The target was the FKBP-type PPIase domain of trigger factor from Nitratidesulfovibrio vulgaris.

Target sequence: GDVVVLDFAAFENGEPIEGVSAENFQLSLGEKQSLEDFENLVKTIPAGQEAEGPITFPDDFLNPDFAGKTVTMKVKVHAVKERRLP

Starting nanobody, numbered sequentially along the chain: QVQLQESGGGLVQAGGSLRLSCKASGITDSDLYMTWYRQAPGKERELVALIQGDINSDTVDSVKGRFTISRDNVQNTVYLEMNNLKPEDTAVYYCNAFDFKLFKNYWGQGTQVTVSS

Predicted complex (target, then binder):
């Protein structure tokens, strides 16, 4: 899958969740991550644009602080890098 | 238990150099997203530099060409080499590690850098 360079930050009721953010993070799409909602949101954002949407963590998410929780994720996509060629 | 320990801060005259270190303990094999942030008094914490894996590193425009981030995966240590320091670089510098699989941040307690004119 493609590699997306992005910023993200998570919010709960309009307040930033401390420590749930990153800048210039590289996300490899299609890695079967437990955050399907996050990957789906990222796929909708053209490079150079931003959007936000709800992200629901599964009940069995590895970090119990987030298991079963729904947050608002704001994402800005800087670039999409191509998958390797055959 | 992951813990991050910054060191290398201090008082330096403008034009001088410092090297900050961020040693991680309790992590031996994670490919963490590592960043340096800084916070001057009365200002918001701001990103300074990042490194993800061995080859994805960058610095923000205000320090580009003066600061270099690097990583020693054997010692689990990230370095910030700061050259040509300016008074506006004065801040507490914080190391952060982010594990995306856990959505969990780890922060150090910070190290003070003071650049006198």
């Amino acid at each position: 899958g493609d590699v997306v360079v992005l910023d993200f930050a998570a919010f709960e009721n309009g307040e930033p969740i401390e420590g749930v953010s990153a800048e210039n993070f590289q996300l490899s799409l299609g890695e079967k991550q437990s955050l399907e909602d996050f990957e789906n949101l990222v796929k909708t954002i053209p490079a150079g644009q931003e959007a936000e949407g709800p992200i629901t963590f599964p009940d069995d998410f590895l970090n119990p602080d987030f298991a079963g929780k729904t947050v608002t994720m704001k994402v800005k996509v800087h670039a999409v890098k191509e998958r390797r060629l055959p | 238990q992951v813990q991050l320990q910054e060191s290398g801060g201090g008082l330096v005259q403008a034009g001088g150099s410092l090297r900050l270190s961020c040693k991680a303990s309790g992590i031996t094999d994670s490919d963490l997203y590592m960043t340096w942030y800084r916070q001057a008094p009365g200002k918001e914490r701001e990103l300074v530099a990042l490194i993800q894996g061995d080859i994805n590193s960058d610095t923000v425009d205000s320090v580009k060409g003066r600061f270099t981030i690097s990583r020693d995966n054997v010692q689990n240590t990230v370095y910030l080499e700061m050259n040509n320091l300016k008074p506006e670089d004065t801040a507490v510098y914080y190391c952060n590690a982010f594990d995306f699989k856990l959505f969990k941040n780890y922060w150090g307690q910070g190290t003070q850098v003071t650049v006198s004119s």

All structures and binding effects described here were computed, and none was measured.

The first variant carried Y33I/F98Y/F103N. The binder's Y33, in CDR1, had rested against target A22 and F25 and hydrogen-bonded to the E23 backbone. In CDR3, F98 had touched target F8, and F103 had sat among F8, V20, L35, F57 and M73. The variant came out far behind the starting design in the prediction, with no reliable placement on the target. A small polar asparagine seemed a poor match for that hydrophobic pocket, but the mutations could not be judged separately.

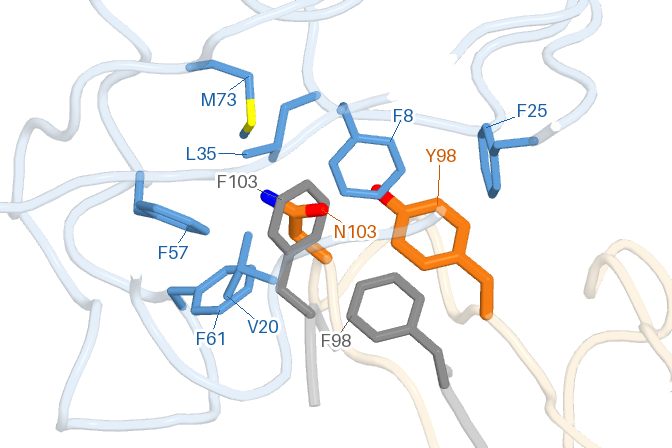
F103N and F98Y near target F8, F25 and F57, with old side chains gray, new ones orange and target residues blue. Throughout, dashed lines are the polar contacts of just the one model drawn; the text goes by what most predictions agree on, which may be fewer bonds.

L102M changed a CDR3 leucine that lay against target L62 and N63 and hydrogen-bonded to N63 through its own backbone. The prediction put it about level with the starting design, which was retained. Methionine kept the same contacts, as might be expected of one hydrophobic chain replacing another.

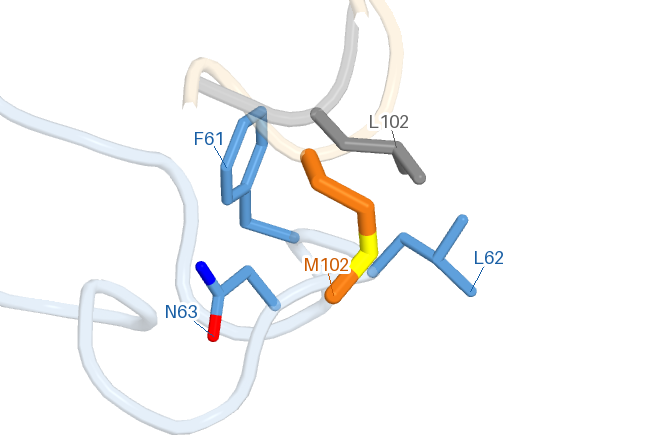
L102M beside target F61, L62 and N63.

Next came I55H/F100R/F103W. The binder's I55, in CDR2, had no lasting contact, F100 touched target F8, F25, L27 and F38, and F103 occupied the hydrophobic pocket. This variant came out ahead in the prediction and became the best design so far. H55 also made no lasting contact, and R100 kept only F25. W103 reached target F38 and F61 while retaining F8, L35, F57 and M73. The larger ring may have filled the pocket better and taken over some of F100's role, though no mutation was isolated.

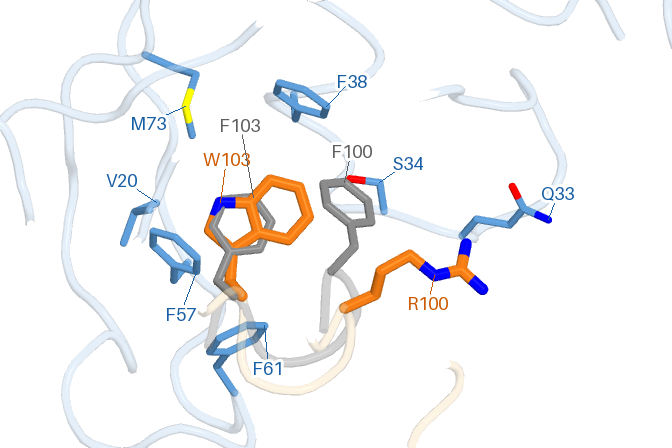
F103W and F100R with target V20, Q33, F38, F57 and F61.

N56Y/W103D/N105K altered the new tryptophan and two binder asparagines. N56, in CDR2, had hydrogen-bonded to target Q26, and N105, in CDR3, to the backbone of G19 and S21. In the prediction the variant fell far behind the best design so far, and its position on the target was uncertain. Burying a charged aspartate among hydrophobic side chains would be costly, although replacing the asparagines may also have mattered.

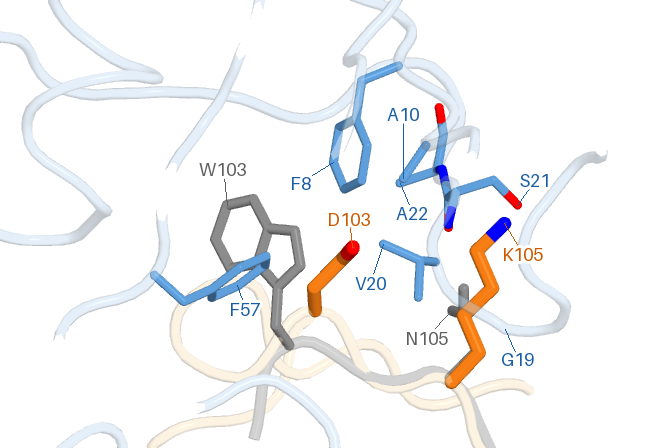
W103D and N105K overlaid on the earlier design's pose, near target F8, G19, S21 and F57.

N105Q lengthened the binder side chain that hydrogen-bonded to the target backbone at G19 and S21. It came out behind in the prediction. Glutamine kept the backbone-to-backbone bond with G19 and still bonded to S21, but its side chain no longer bonded to G19. Binder N56 also lost its bond to target Q26. The shorter asparagine probably placed its amide better along this loop.

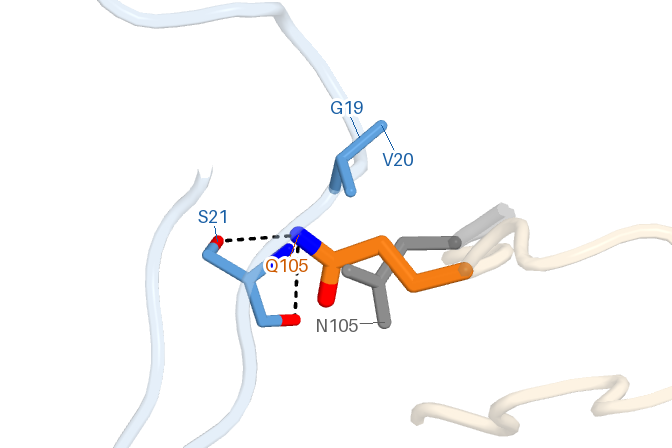
N105Q along target G19, V20 and S21.

F98L replaced the binder ring that now touched both target F8 and F25. The prediction placed this variant behind the best design so far. Leucine still reached both phenylalanines, while the bond from binder N56 to target Q26 disappeared. A smaller, branched side chain may have matched the aromatic surface less closely than a flat ring.

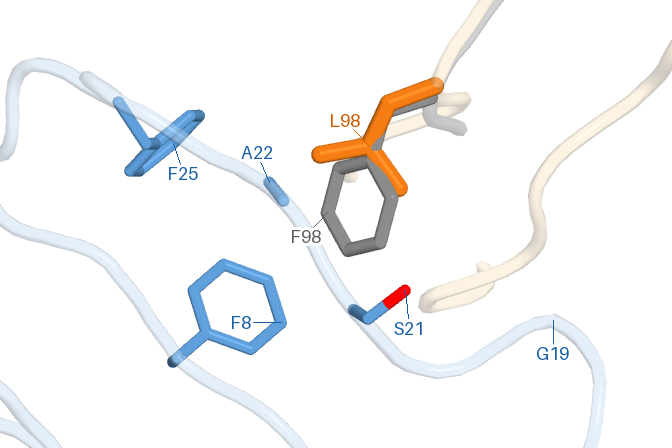
F98L near target F8, A22 and F25.

In L50M/K101R/L102I, the binder's L50 in CDR2 had touched target N24, K101 had only grazed F61 and L62, and L102 had lain against L62 and N63. The combination finished behind in the prediction. M50 touched Q26 instead of N24, R101 remained peripheral, and I102 kept the leucine's contacts. These small differences did not single out a cause.

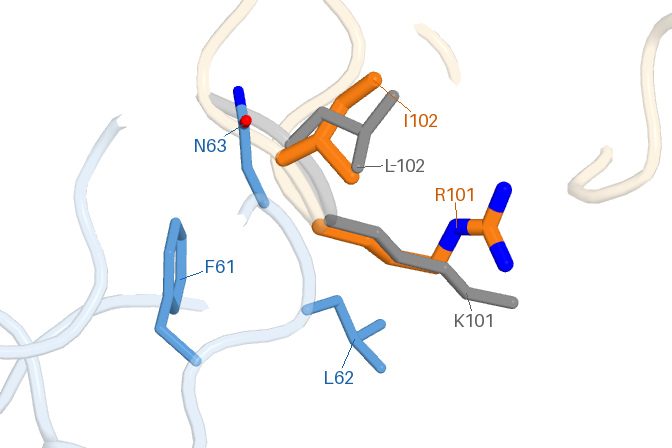
L102I and K101R beside target F61, L62 and N63.

L102M was then tried in the design carrying I55H/F100R/F103W, where the leucine still touched target L62 and N63. It came out ahead in the prediction and was carried forward. The contacts, including the backbone bond to N63, were unchanged and did not explain the gain. Since the same mutation had been neutral earlier, its value may have depended on neighbors such as binder W103.

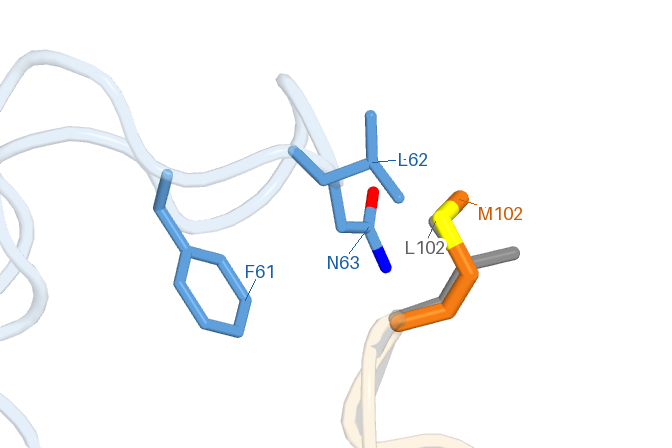
L102M with target F61, L62 and N63.

F98Y added a hydroxyl to the binder ring lying against target F8 and F25. The predicted result was far behind the best design so far. Tyrosine kept both contacts but gained no hydrogen bond. Its hydroxyl may have been crowded or shielded from water without a partner, which suggested that an aromatic ring alone was not enough here.

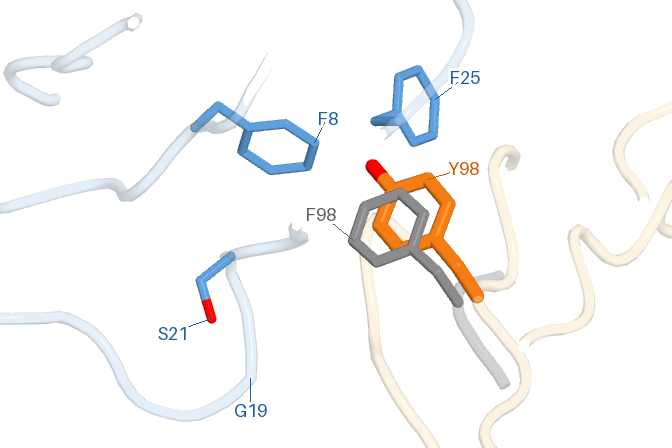
F98Y near target F8, G19, S21 and F25.

N56K/F98W/N105A changed the binder's hydrogen-bond partner for target Q26, its ring against F8 and F25, and its amide along G19 and S21. This variant came out behind in the prediction. K56 only brushed Q26, and A105 kept the backbone bond to G19 but had no side-chain hydrogen bonds. W98 additionally reached target V20, while binder Y37 and Q52 lost their bonds to target E23 and N24. The added hydrophobic contact apparently did not offset the polar losses.

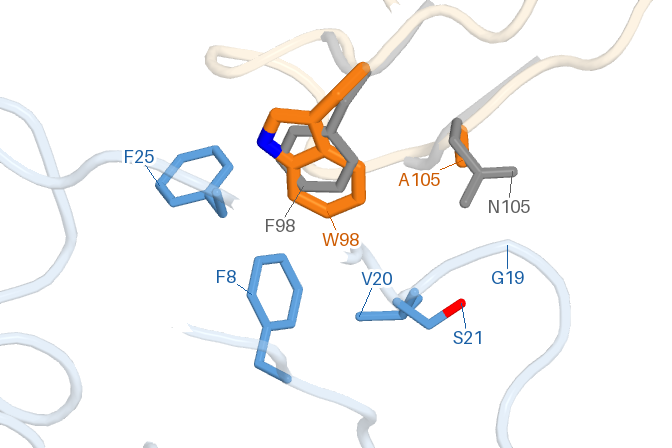
F98W and N105A with target F8, G19, V20, S21 and F25.

Y33L replaced the binder tyrosine that rested on target F25 and by this stage hydrogen-bonded to the Q26 backbone. The prediction left it far behind. Leucine still touched F25 but could not make the hydrogen bond, and binder Q52 lost its bond to the target N24 backbone. Hydrophobic contact alone seemed insufficient at this edge of a target strand.

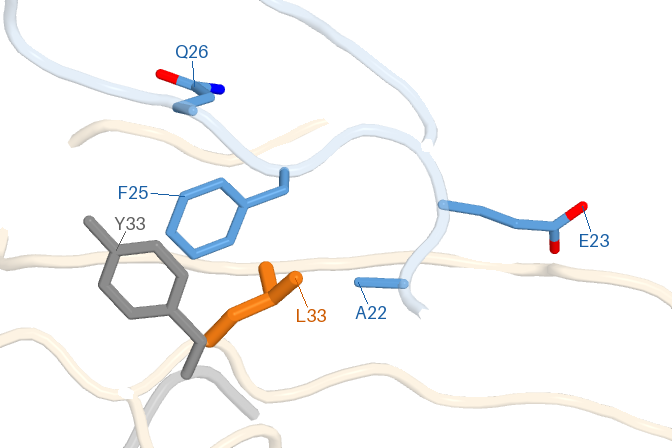
Y33L near target E23, F25 and Q26.

F98W, on its own, enlarged the binder ring that touched target F8 and F25. It came out behind the best design so far in the prediction. Tryptophan again added V20, but binder Y33 and Q52 lost their bonds to the target backbone, and R100 lost contact with F25. The bulkier ring probably nudged its neighbors out of place, so this mutation could have contributed to the earlier N56K/F98W/N105A result.

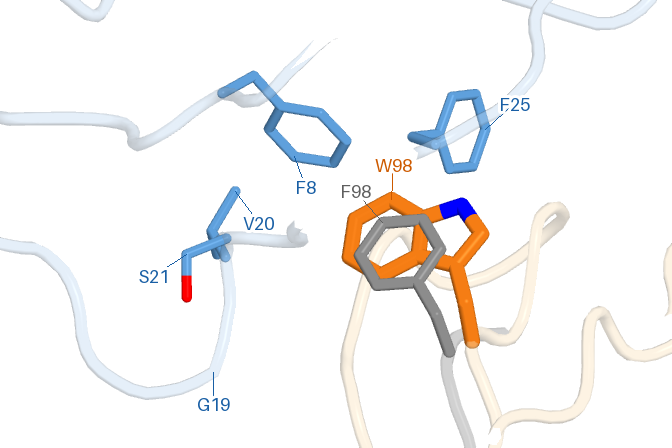
F98W with target F8, V20 and F25.

With F98I, the binder ring against target F8 and F25 gave way to isoleucine. The variant landed far behind in the prediction, and no dependable bound arrangement emerged. Isoleucine branches closer to the backbone than leucine, which had cost less, so shape probably mattered as well as hydrophobicity.

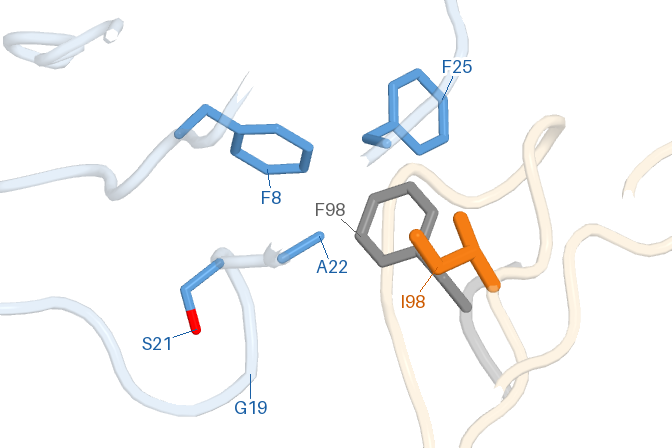
F98I near target F8, S21 and F25.

F98V put a still smaller side chain in place of the same binder ring on target F8 and F25. It too came out far behind in the prediction. Valine no longer reached F8 and made only glancing contact with target S21, A22 and F25. It was probably too short to fill the space.

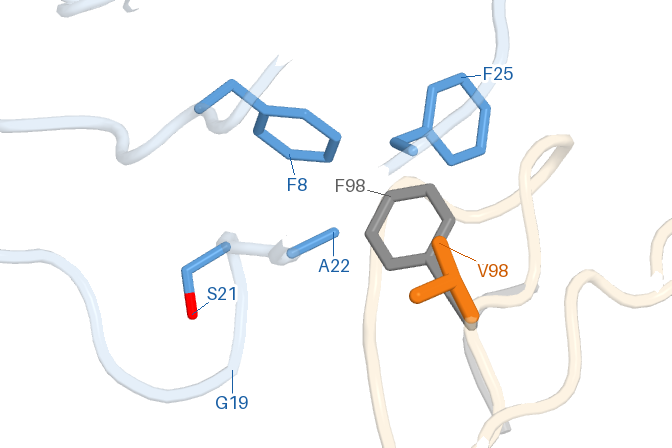
F98V with target F8, S21, A22 and F25.

Y33H/N56I/F98P changed the binder residues that hydrogen-bonded to the backbone and side chain of target Q26, along with the ring on F8 and F25. The prediction put the variant far behind and could not place it with confidence. Isoleucine has no hydrogen-bonding side chain, and proline both removed the aromatic ring and constrained the start of CDR3. Any of the mutations could have contributed.

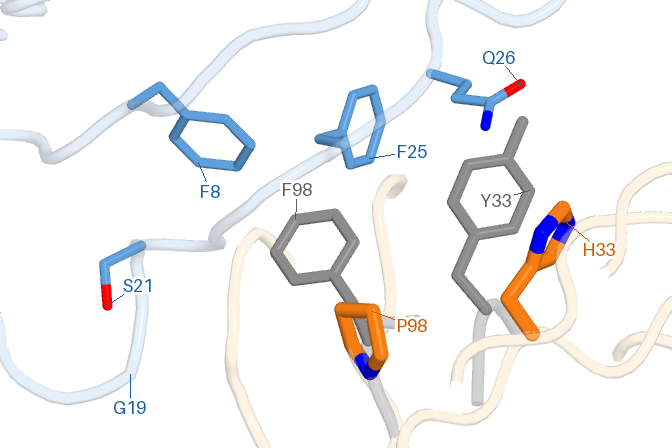
F98P and Y33H overlaid on the earlier design's pose, near target F8, F25 and Q26.

Y33N exchanged the binder tyrosine, with its contact to target F25 and bond to the Q26 backbone, for a small amide. This came out far behind in the prediction. Asparagine touched F25 but made no bond to Q26, and binder Y37 lost its bond to target E23. Together with Y33L, this suggested that the position needed both the ring's reach and a polar tip.

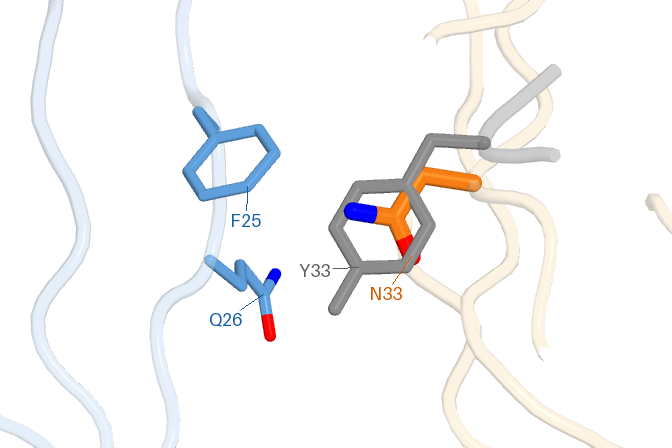
Y33N beside target F25 and Q26.

K104R changed a CDR3 lysine that lay against target G19. The variant came out ahead in the prediction and became the best design so far. Arginine kept that contact and formed a salt bridge with target D65, while binder N105 gained a further hydrogen bond to S21. The charge was the same, so arginine's longer reach and broad guanidinium group probably allowed the new pairing.

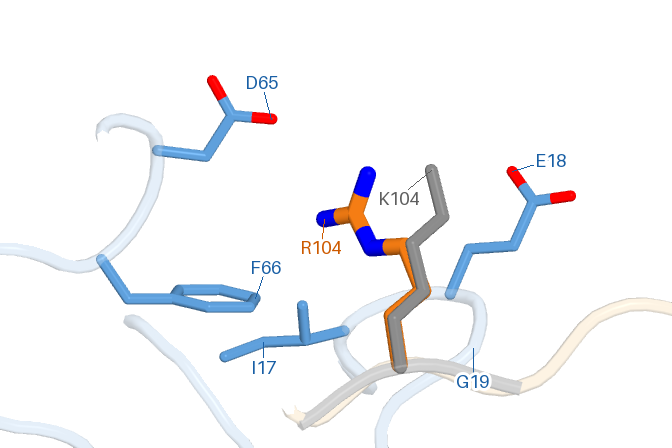
K104R with target E18, G19, D65 and F66.

Y33H/M102L/W103F altered the binder tyrosine at target F25 and Q26, the methionine at L62 and N63, and the tryptophan in the pocket. In the prediction it fell behind the best design so far. H33 kept F25 but bonded to the backbone of E23 instead of Q26. L102 kept its backbone bond to N63 while lying against L62 alone, and F103 lost target F38 and gained F66. The result fitted a preference for the larger side chains at 33 and 103, without isolating either.

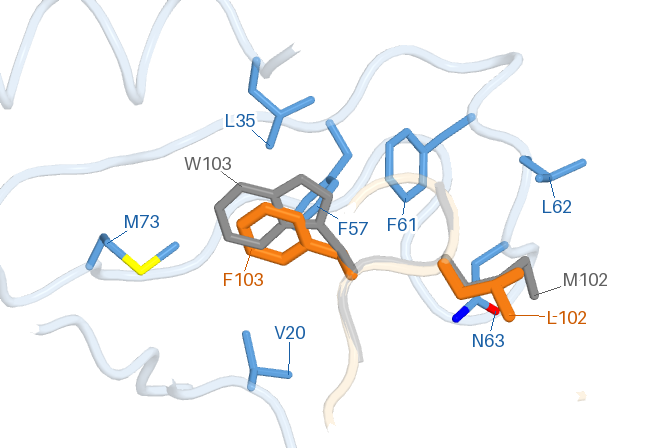
W103F and M102L with target L35, F57, F61, L62 and N63.

The best design overall carried I55H/F100R/L102M/F103W/K104R. It came out far ahead of the starting nanobody in the prediction, with a confidently modelled interface.

Final sequence: QVQLQESGGGLVQAGGSLRLSCKASGITDSDLYMTWYRQAPGKERELVALIQGDHNSDTVDSVKGRFTISRDNVQNTVYLEMNNLKPEDTAVYYCNAFDRKMWRNYWGQGTQVTVSS

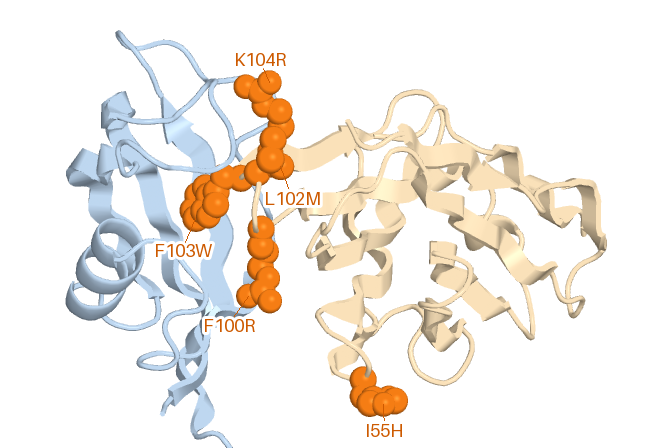
The final complex, with the target pale blue, the binder pale orange and side chains that differ from the start as orange spheres.

For this target, the predictions favored a large aromatic side chain at binder position 103, in the pocket formed by target F8, V20, L35, F38, F57, F61 and M73. The best design used tryptophan there, although it was never tested alone. Binder position 98 favored phenylalanine against target F8 and F25, and position 33 favored tyrosine, which covered F25 and reached the Q26 backbone.

Around that core, the predictions favored methionine at binder 102 against target L62 and N63, at least in the later background, arginine at 104 to pair with D65, and the short amide of N105 along G19 and S21. Binder Y37, Q52 and N56 supplied hydrogen bonds to target E23, N24 and Q26, and losing these often accompanied weaker predicted binding. The separate value of H55 and R100 remained unknown.

The predictions argued against smaller, branched, bulkier or hydroxyl-bearing replacements at binder 98, against leucine or asparagine at 33, and against lengthening N105. Small polar or charged residues at 103 also looked unsuitable, though they appeared only alongside other mutations.